The target is a hemerythrin-like domain-containing protein from Bacillus.

Target sequence: MKALDEEDLQVIREYAALLQTMDEAFHYLVESISESEKLTGDRILGDIFAVFQQILTAHGVLEQTLEDDSELKQVLDQFGEVLEHSFKFNGKLNDYEFKQIFVQETFAPAFLEWSRAMQVILKRYIAH

Starting minibinder sequence: HATGEQRQLQEFVDEFEEEVEEDLEEIAGDPELLERVERAFRRFERLRRRGERLGRLLERKLGR

Predicted structure:
């Protein structure tokens, strides 16, 4: 792959900004997920899953754009573990005890840990 | 292009959106509760906007 052009860098910058915004969303979700706030929790989770679609697409592009960076590729692939957690919601959308405990103890920590690792690596492309 | 993971994610998005729409209809007659919910929803406008912006960049990159 050749040197990164302006469009490549723009994708990387928006991807990094999106991860930061996702971190904020997960932190809010952990503090606010409850049966009495079902509507808010369901909206946040829906938005998170919609953003996961964009993240997954971005990973396909980034694997090609940054194919020479094997450390980055490893962390991109680790998102698969976060996705596996998200699929555990299947059949559980109305089980609020499961949703609260699972988000707080497993799902949010997994995303936040992965996101932090990815953002550290991305600094080599967006920091000076 | 769609993968099995993309399809499952879309199903979750659709299911959660349907639940939110149904719940909003149930509280439509409670203006105090509706206002609280709308305030919470506004906190996530930035997340949706960033996701949409990235999506447009990716579409240009993929040539579609």
């Amino acid at each position: 792959m050749k040197a990164l052009d302006e469009e490549d860098l723009q994708v990387i910058r928006e991807y990094a900004a999106l991860l930061q915004t996702m971190d904020e969303a997960f932190h809010y979700l952990v503090e606010s997920i409850s049966e009495s706030e079902k509507l808010t929790g369901d909206r946040i989770l829906g938005d998170i899953f919609a953003v996961f679609q964009q993240i997954l697409t971005a990973h396909g592009v980034l694997e090609q754009t940054l194919e020479d960076d094997s450390e980055l590729k490893q962390v991109l692939d680790q998102f698969g573990e976060v996705l596996e957690h998200s699929f555990k919601f299947n059949g559980k959308l109305n089980d609020y005890e499961f949703k609260q405990i699972f988000v707080q103890e497993t799902f949010a920590p997994a995303f936040l840990e992965w996101s932090r690792a990815m953002q550290v690596i991305l600094k080599r492309y967006i920091a000076h | 292009h769609a993968t099995g993971e993309q399809r499952q994610l879309q199903e979750f998005v659709d299911e959660f959106e349907e639940e939110v729409e149904e719940d909003l209809e149930e509280i439509a007659g409670d203006p105090e509760l509706l206002e609280r919910v709308e305030r919470a929803f506004r906190r996530f406008e930035r997340l949706r906007r960033r996701g949409e912006r990235l999506g447009r960049l990716l579409e240009r990159k993929l040539g579609r």

All structures and outcomes here are computed predictions, and none has been measured in an experiment.

Swap in Asp23Gly and the design ends up a stronger predicted binder. Asp23, on the binder's first helix, forms a salt bridge with the target's Lys38 and rests against its Leu39, but also sits near its negatively charged Asp42. Glycine gives up the bridge and only grazes Leu39, while the binder's Leu54 gains contact with target Glu14. Relief from charge repulsion may outweigh the lost bridge. This variant becomes the running best.

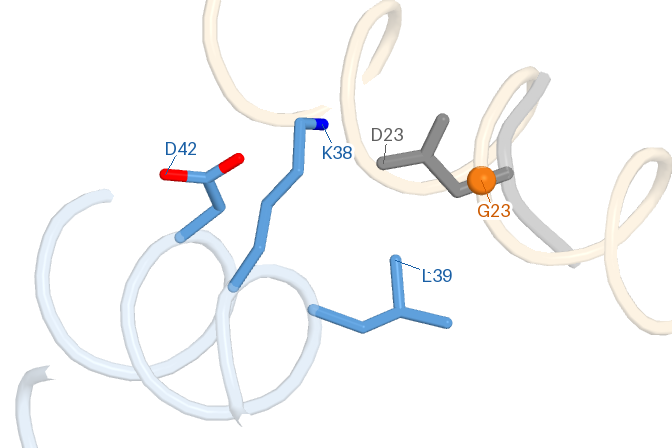
Asp23Gly, with the old residue in gray, the new one in orange, and the target's Lys38, Leu39 and Asp42 in blue. Only one of the repeated predictions is pictured each time, with dashes for its possible hydrogen bonds; a bond that most other predictions lack is treated as absent in the text.

The binder is altered by Leu9Val, Leu47Met and Arg48Lys, and its predicted grip stays as it was. On the first helix, the shorter Val9 keeps the target's Phe49 and Gln53 but loses Phe52, Leu83 and Phe87. On the second, Met47 trades target Val51 for Ala25 and Ile48, and Lys48 lacks arginine's salt bridge to target Asp47. Gains and losses may cancel, and the mutations are not kept.

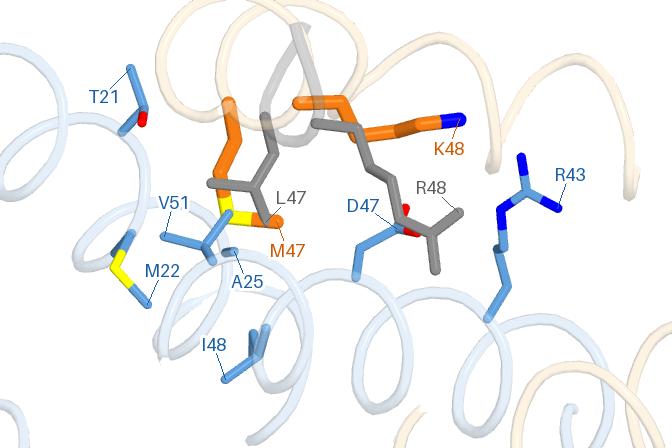
Leu47Met and Arg48Lys among the target's Thr21, Met22, Ala25, Arg43, Asp47, Ile48 and Val51.

In our computational screen, Phe12Trp is predicted to weaken binding. The binder's Phe12, on the first helix, nestles among the target's Phe49, Phe87, Phe89 and Asn90. Tryptophan adds Ser86 and Leu93 to these, but the binder's Leu9 loses touch with target Phe87. The larger ring may crowd its neighbors, and Phe12 stays.

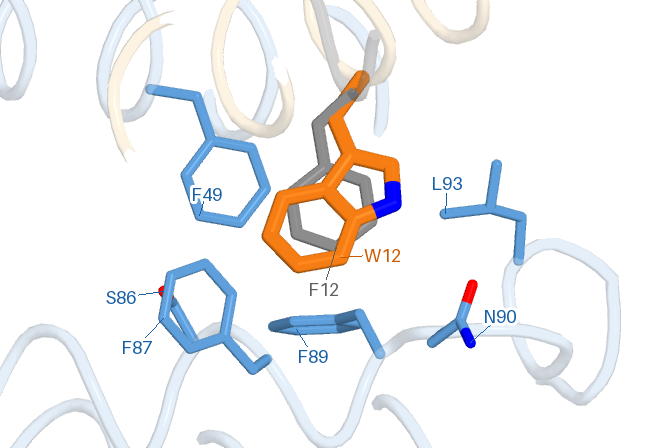
Phe12Trp with the target's Phe49, Ser86, Phe87, Phe89, Asn90 and Leu93.

Put Arg43Leu into the second helix and the binder comes out weaker in the prediction. Both side chains lie against the target's Tyr28, so the contacts do not explain the drop. The running best is unchanged.

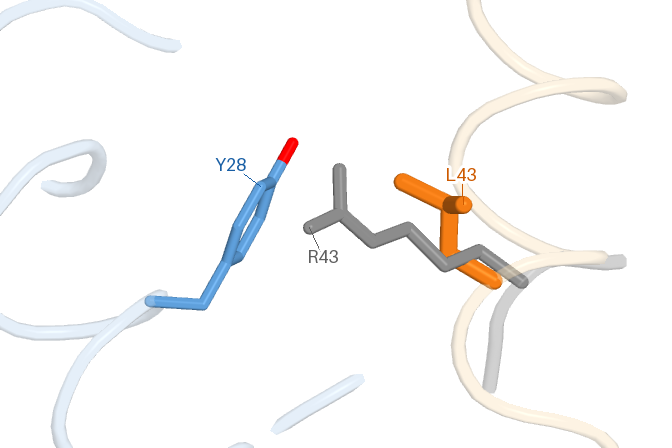
Arg43Leu beside the target's Tyr28.

With Lys61Arg, the binder's modelled hold on the target is about the same. Near the end of the second helix, either positive side chain forms a salt bridge with target Asp8. Arginine also leans on target Glu7, to no evident benefit, so lysine stays.

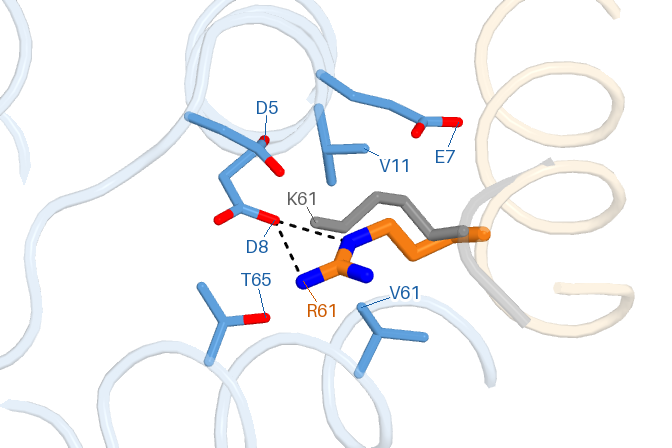
Lys61Arg with nearby target residues, including Glu7 and Asp8.

Leu33Arg is predicted to leave binding essentially unchanged. Neither residue at this second-helix position makes lasting contact with the target, which probably explains the indifference. The binder's Lys61 picks up a contact with target Glu7, but the variant is set aside.

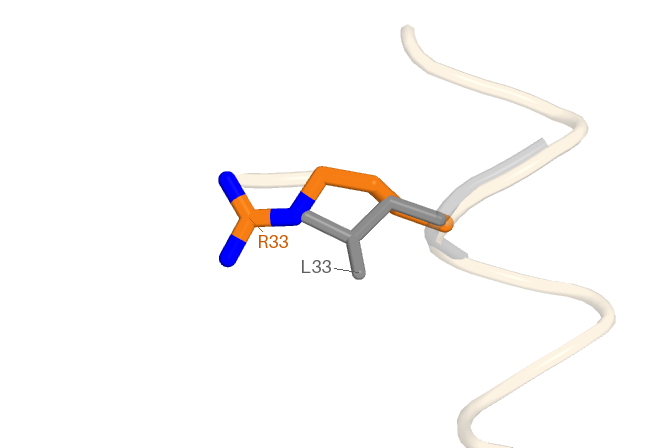
Leu33Arg, with no target residue close enough to draw.

Swap in Gln6Ile, Phe44His and Arg48His, and the result is a weaker predicted binder. Ile6, early in the first helix, keeps a backbone hydrogen bond to target Gln53 and touches Leu56, but cannot make glutamine's side-chain hydrogen bonds to Gln53 and Thr57. His44 keeps phenylalanine's target neighbors while being more polar, and His48 loses the salt bridge to target Asp47. The binder's Val20 and Leu24 also slip off target Leu39. Any of these could contribute, and all three mutations are dropped.

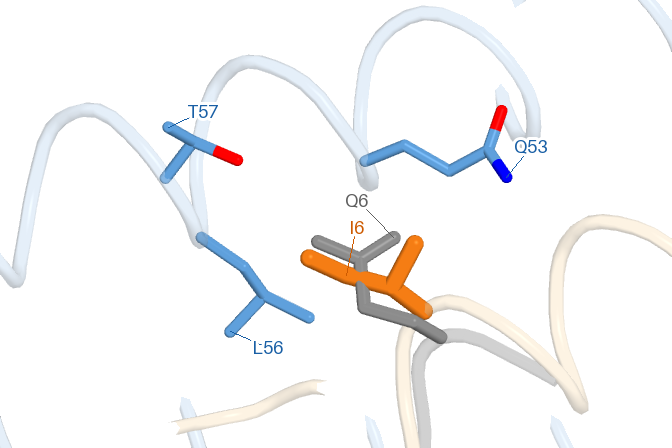
Gln6Ile with the target's Gln53, Leu56 and Thr57.

The first helix is altered by Phe12Trp, Val13Ala and Phe16Leu, leaving the computed grip much as it was. Trp12 again reaches target Ser86 and Leu93, Ala13 only brushes the target's Phe49 and Ala50 where valine sat snugly, and Leu16 keeps all of phenylalanine's partners. Since Phe12Trp alone is unfavorable, the smaller neighbors may be making room for it. The running best stands.

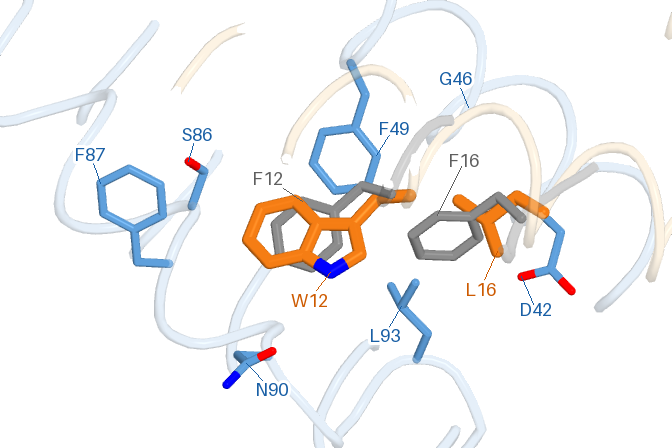
Phe16Leu and Phe12Trp with the target's Asp42, Gly46, Phe49, Ser86, Phe87, Asn90 and Leu93.

In the screen, Glu59Arg is predicted to make little difference to binding. This second-helix position has no stable contact with the target whichever charge it carries. The binder's neighboring Arg60 gains a salt bridge to target Glu7, apparently worth little, and the mutation is not kept.

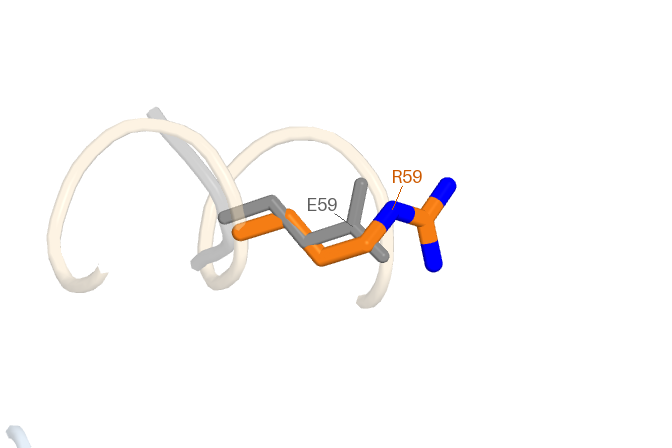
Glu59Arg, with no target residue near enough to appear.

Bring in Glu5Arg, Arg43Gln and Phe44Trp, and the binder ends up stronger in the prediction. Arg5 still lies against the target's Leu83 and Phe87 and adds a salt bridge to its Glu84. Gln43 lets go of target Tyr28, while Trp44 keeps the target's Ala25, Tyr28 and Ile44 and extends to Glu24. Elsewhere, the binder's Glu19 loses its bridge to target Lys38. The broader ring may cover its largely nonpolar patch better, though this variant cannot separate the three mutations. All are carried into the new running best.

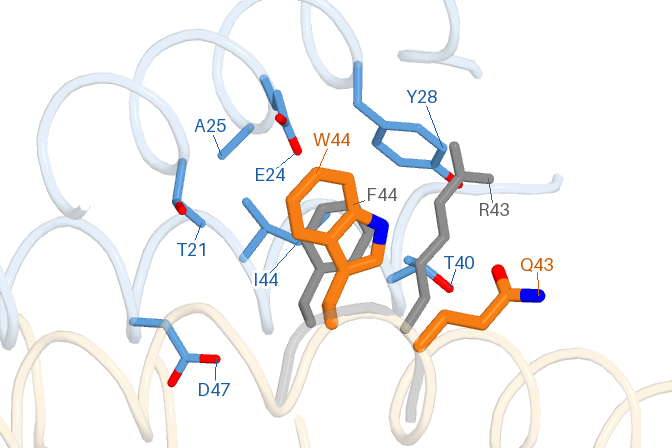
Phe44Trp and Arg43Gln with target residues including Glu24, Ala25, Tyr28 and Ile44.

The binder is altered by Leu9Tyr, and its predicted grip loosens sharply. Leu9 sits in a mostly hydrophobic pocket made by the target's Phe49, Phe52, Gln53, Leu83 and Phe87. Tyrosine keeps these, reaches Leu56 and hydrogen bonds to Ser86, while the binder's Gln6 loses its backbone hydrogen bond to target Gln53. The ring may be too bulky to let the helix settle, despite the added contacts. Leucine stays.

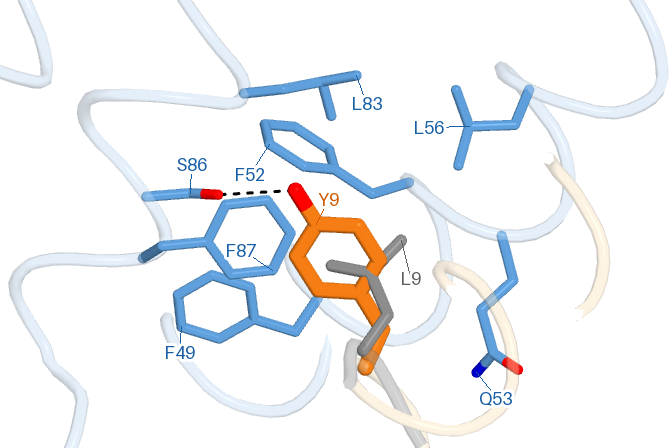
Leu9Tyr among the target's Phe49, Phe52, Gln53, Leu56, Leu83, Ser86 and Phe87.

Ala40Trp is computed to weaken binding. The small alanine on the second helix touches target Thr40. Tryptophan also reaches the target's Ile44 and Tyr28, hydrogen bonding to the latter. The binder's Trp44 already uses both residues, so two large rings may be competing for one patch. Alanine is retained.

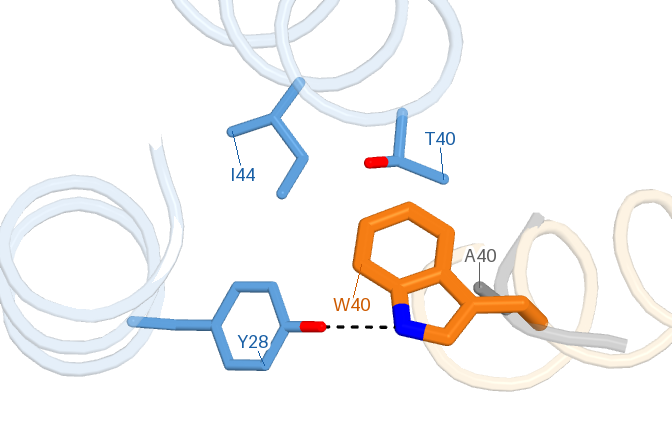
Ala40Trp with the target's Tyr28, Thr40 and Ile44.

Swap in Phe12Trp, Leu33Arg and Trp44Phe, and the design becomes a far weaker predicted binder. With Trp12, the binder's Leu9 again loses target Phe87. Arg33 only skims target Ser36, and Phe44 gives up target Glu24. Leu33Arg was neutral alone, so the likely causes are the bulk at position 12 and the smaller ring at 44, in unknown shares. The variant is discarded.

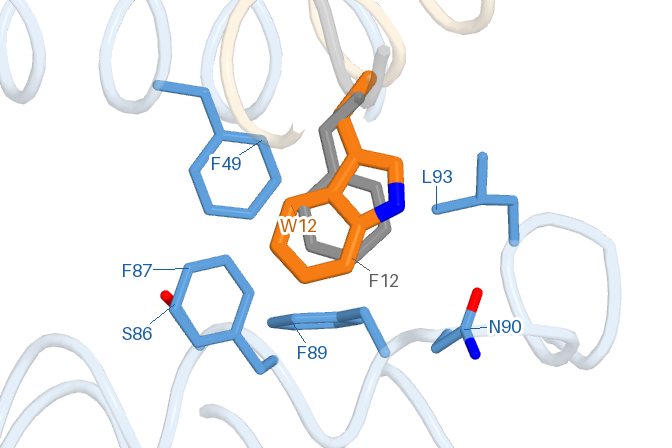
Phe12Trp surrounded by the target's Phe49, Ser86, Phe87, Phe89, Asn90 and Leu93.

After Gln6Asn, the binder's modelled grip is about what it was. The shorter asparagine keeps the backbone hydrogen bond to target Gln53 but loses glutamine's other contacts with that residue, suggesting that those are dispensable. The running best keeps Gln6.

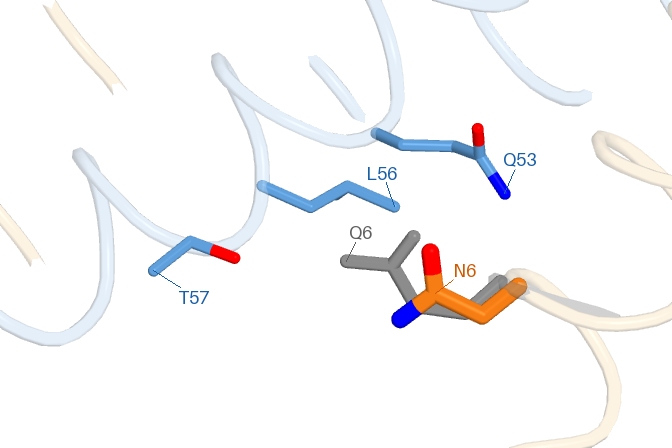
Gln6Asn near the target's Gln53, Leu56 and Thr57.

In our screen, Arg5Glu is predicted to leave binding unchanged. Restoring the starting residue removes the salt bridge to target Glu84 and preserves contact with its Leu83 and Phe87. That bridge therefore seems an unlikely source of the earlier three-mutation gain. Arg5 remains in the running best.

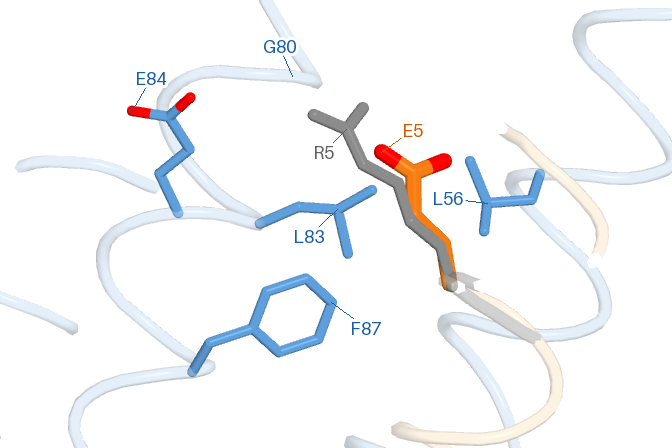
Arg5Glu with target residues including Leu83, Glu84 and Phe87.

Introduce Leu57Phe and the design is expected to bind just like the running best. Late in the second helix, leucine rests on the target's Gln10, Val11 and Glu14. Phenylalanine loses Val11, and the binder's Arg50 loses its salt bridge to target Glu14. The site appears to accept either hydrophobic shape, and leucine stays.

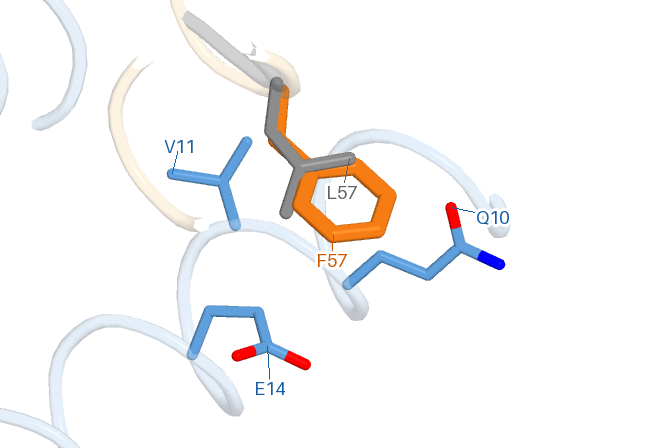
Leu57Phe with the target's Gln10, Val11 and Glu14.

The binder is altered by Glu19Arg, Gln43Arg and Glu59Arg, and its predicted hold is unchanged. Arg19 removes a negative charge near target Asp42, touches target Leu93 and hydrogen bonds to target Asn94. The binder's Arg43 just grazes target Tyr28, and Arg59 stays clear. With positions 5 and 43 each restored at no apparent cost, Trp44 looks the likeliest source of the earlier gain, though that remains an inference. These mutations are not adopted.

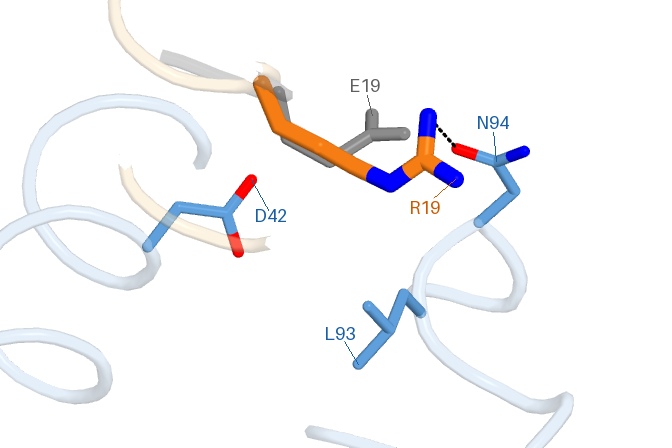
Glu19Arg with the target's Asp42, Leu93 and Asn94.

Gln8Ile is predicted to have little effect on binding. Both side chains reach from the first helix to the target's Phe87, and the more hydrophobic isoleucine finds no additional partner. Glutamine stays.

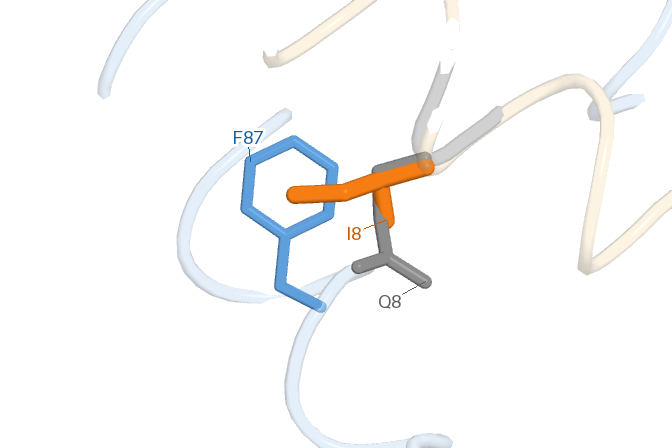
Gln8Ile beside the target's Phe87.

Swap in Arg5His, Leu9Met and Glu17Phe, and predicted binding ends up far weaker. His5 loses the seemingly dispensable bridge to target Glu84, and Met9 keeps leucine's partners. Phe17 presses against the target's Arg43, Gly46 and Asp47, where glutamate hardly reached Arg43, and the binder's Val20 and Leu24 lose target Leu39. A bulky ring on this charged surface may shift the first helix, or methionine may fit its pocket less well. The variant cannot distinguish these explanations and is dropped.

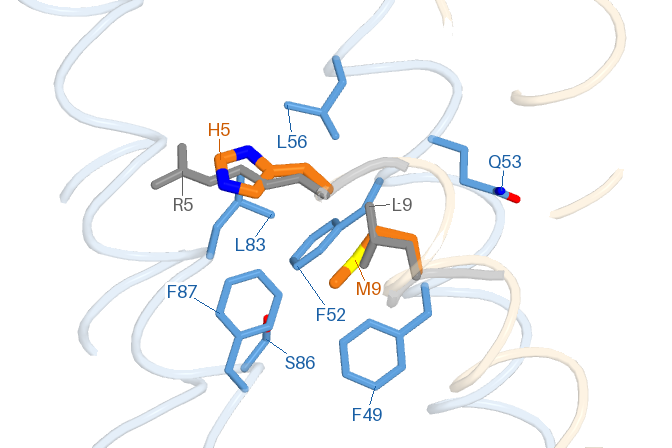
Leu9Met and Arg5His with the target's Phe49, Phe52, Gln53, Leu56, Leu83, Ser86 and Phe87.

The best design overall carries Glu5Arg, Asp23Gly, Arg43Gln and Phe44Trp. It is predicted to bind far better than the starting design, and its interface is modelled with confidence.

Final sequence: HATGRQRQLQEFVDEFEEEVEEGLEEIAGDPELLERVERAFRQWERLRRRGERLGRLLERKLGR

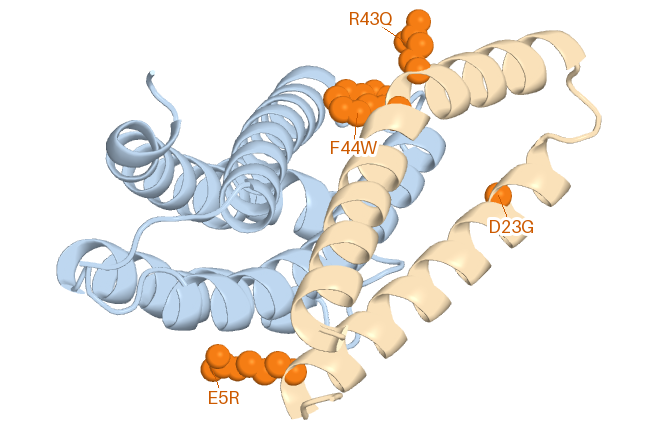
The final complex, with the target in pale blue, the binder in pale orange, and the side chains that differ from the start as orange spheres.

For this target, the predictions favor two helices with well-fitted hydrophobic side chains. On the binder's first helix, Leu9, Phe12 and Phe16 gather around the target's Phe49, with the first two also meeting its Phe87, while Val20 and Leu24 cover target Leu39. Binder position 9 appears to suit a compact aliphatic residue, and position 12 prefers phenylalanine to tryptophan unless, perhaps, its neighbors shrink. At binder position 23, near the target's Asp42, glycine is favored over aspartate.

On the second helix, the predictions point to a large aromatic at position 44, against the target's Ala25, Tyr28 and Ile44, with a small residue at position 40. The binder's Leu47, Leu54, Leu57 and Leu58 continue the nonpolar face. Its Arg46, Arg48, Arg50, Arg53 and Lys61 pair with acidic target residues, although no variant isolates the value of those bridges. Binder positions 5, 6, 8, 33, 57, 59 and 61 each tolerate the single mutation tried there.

The predictions argue against tyrosine at binder position 9, tryptophan at 40 and leucine at 43, and suggest caution with combinations that pull the first helix off target Leu39. Above all, they favor fit over size, since a bigger side chain can touch more of this target and still weaken predicted binding.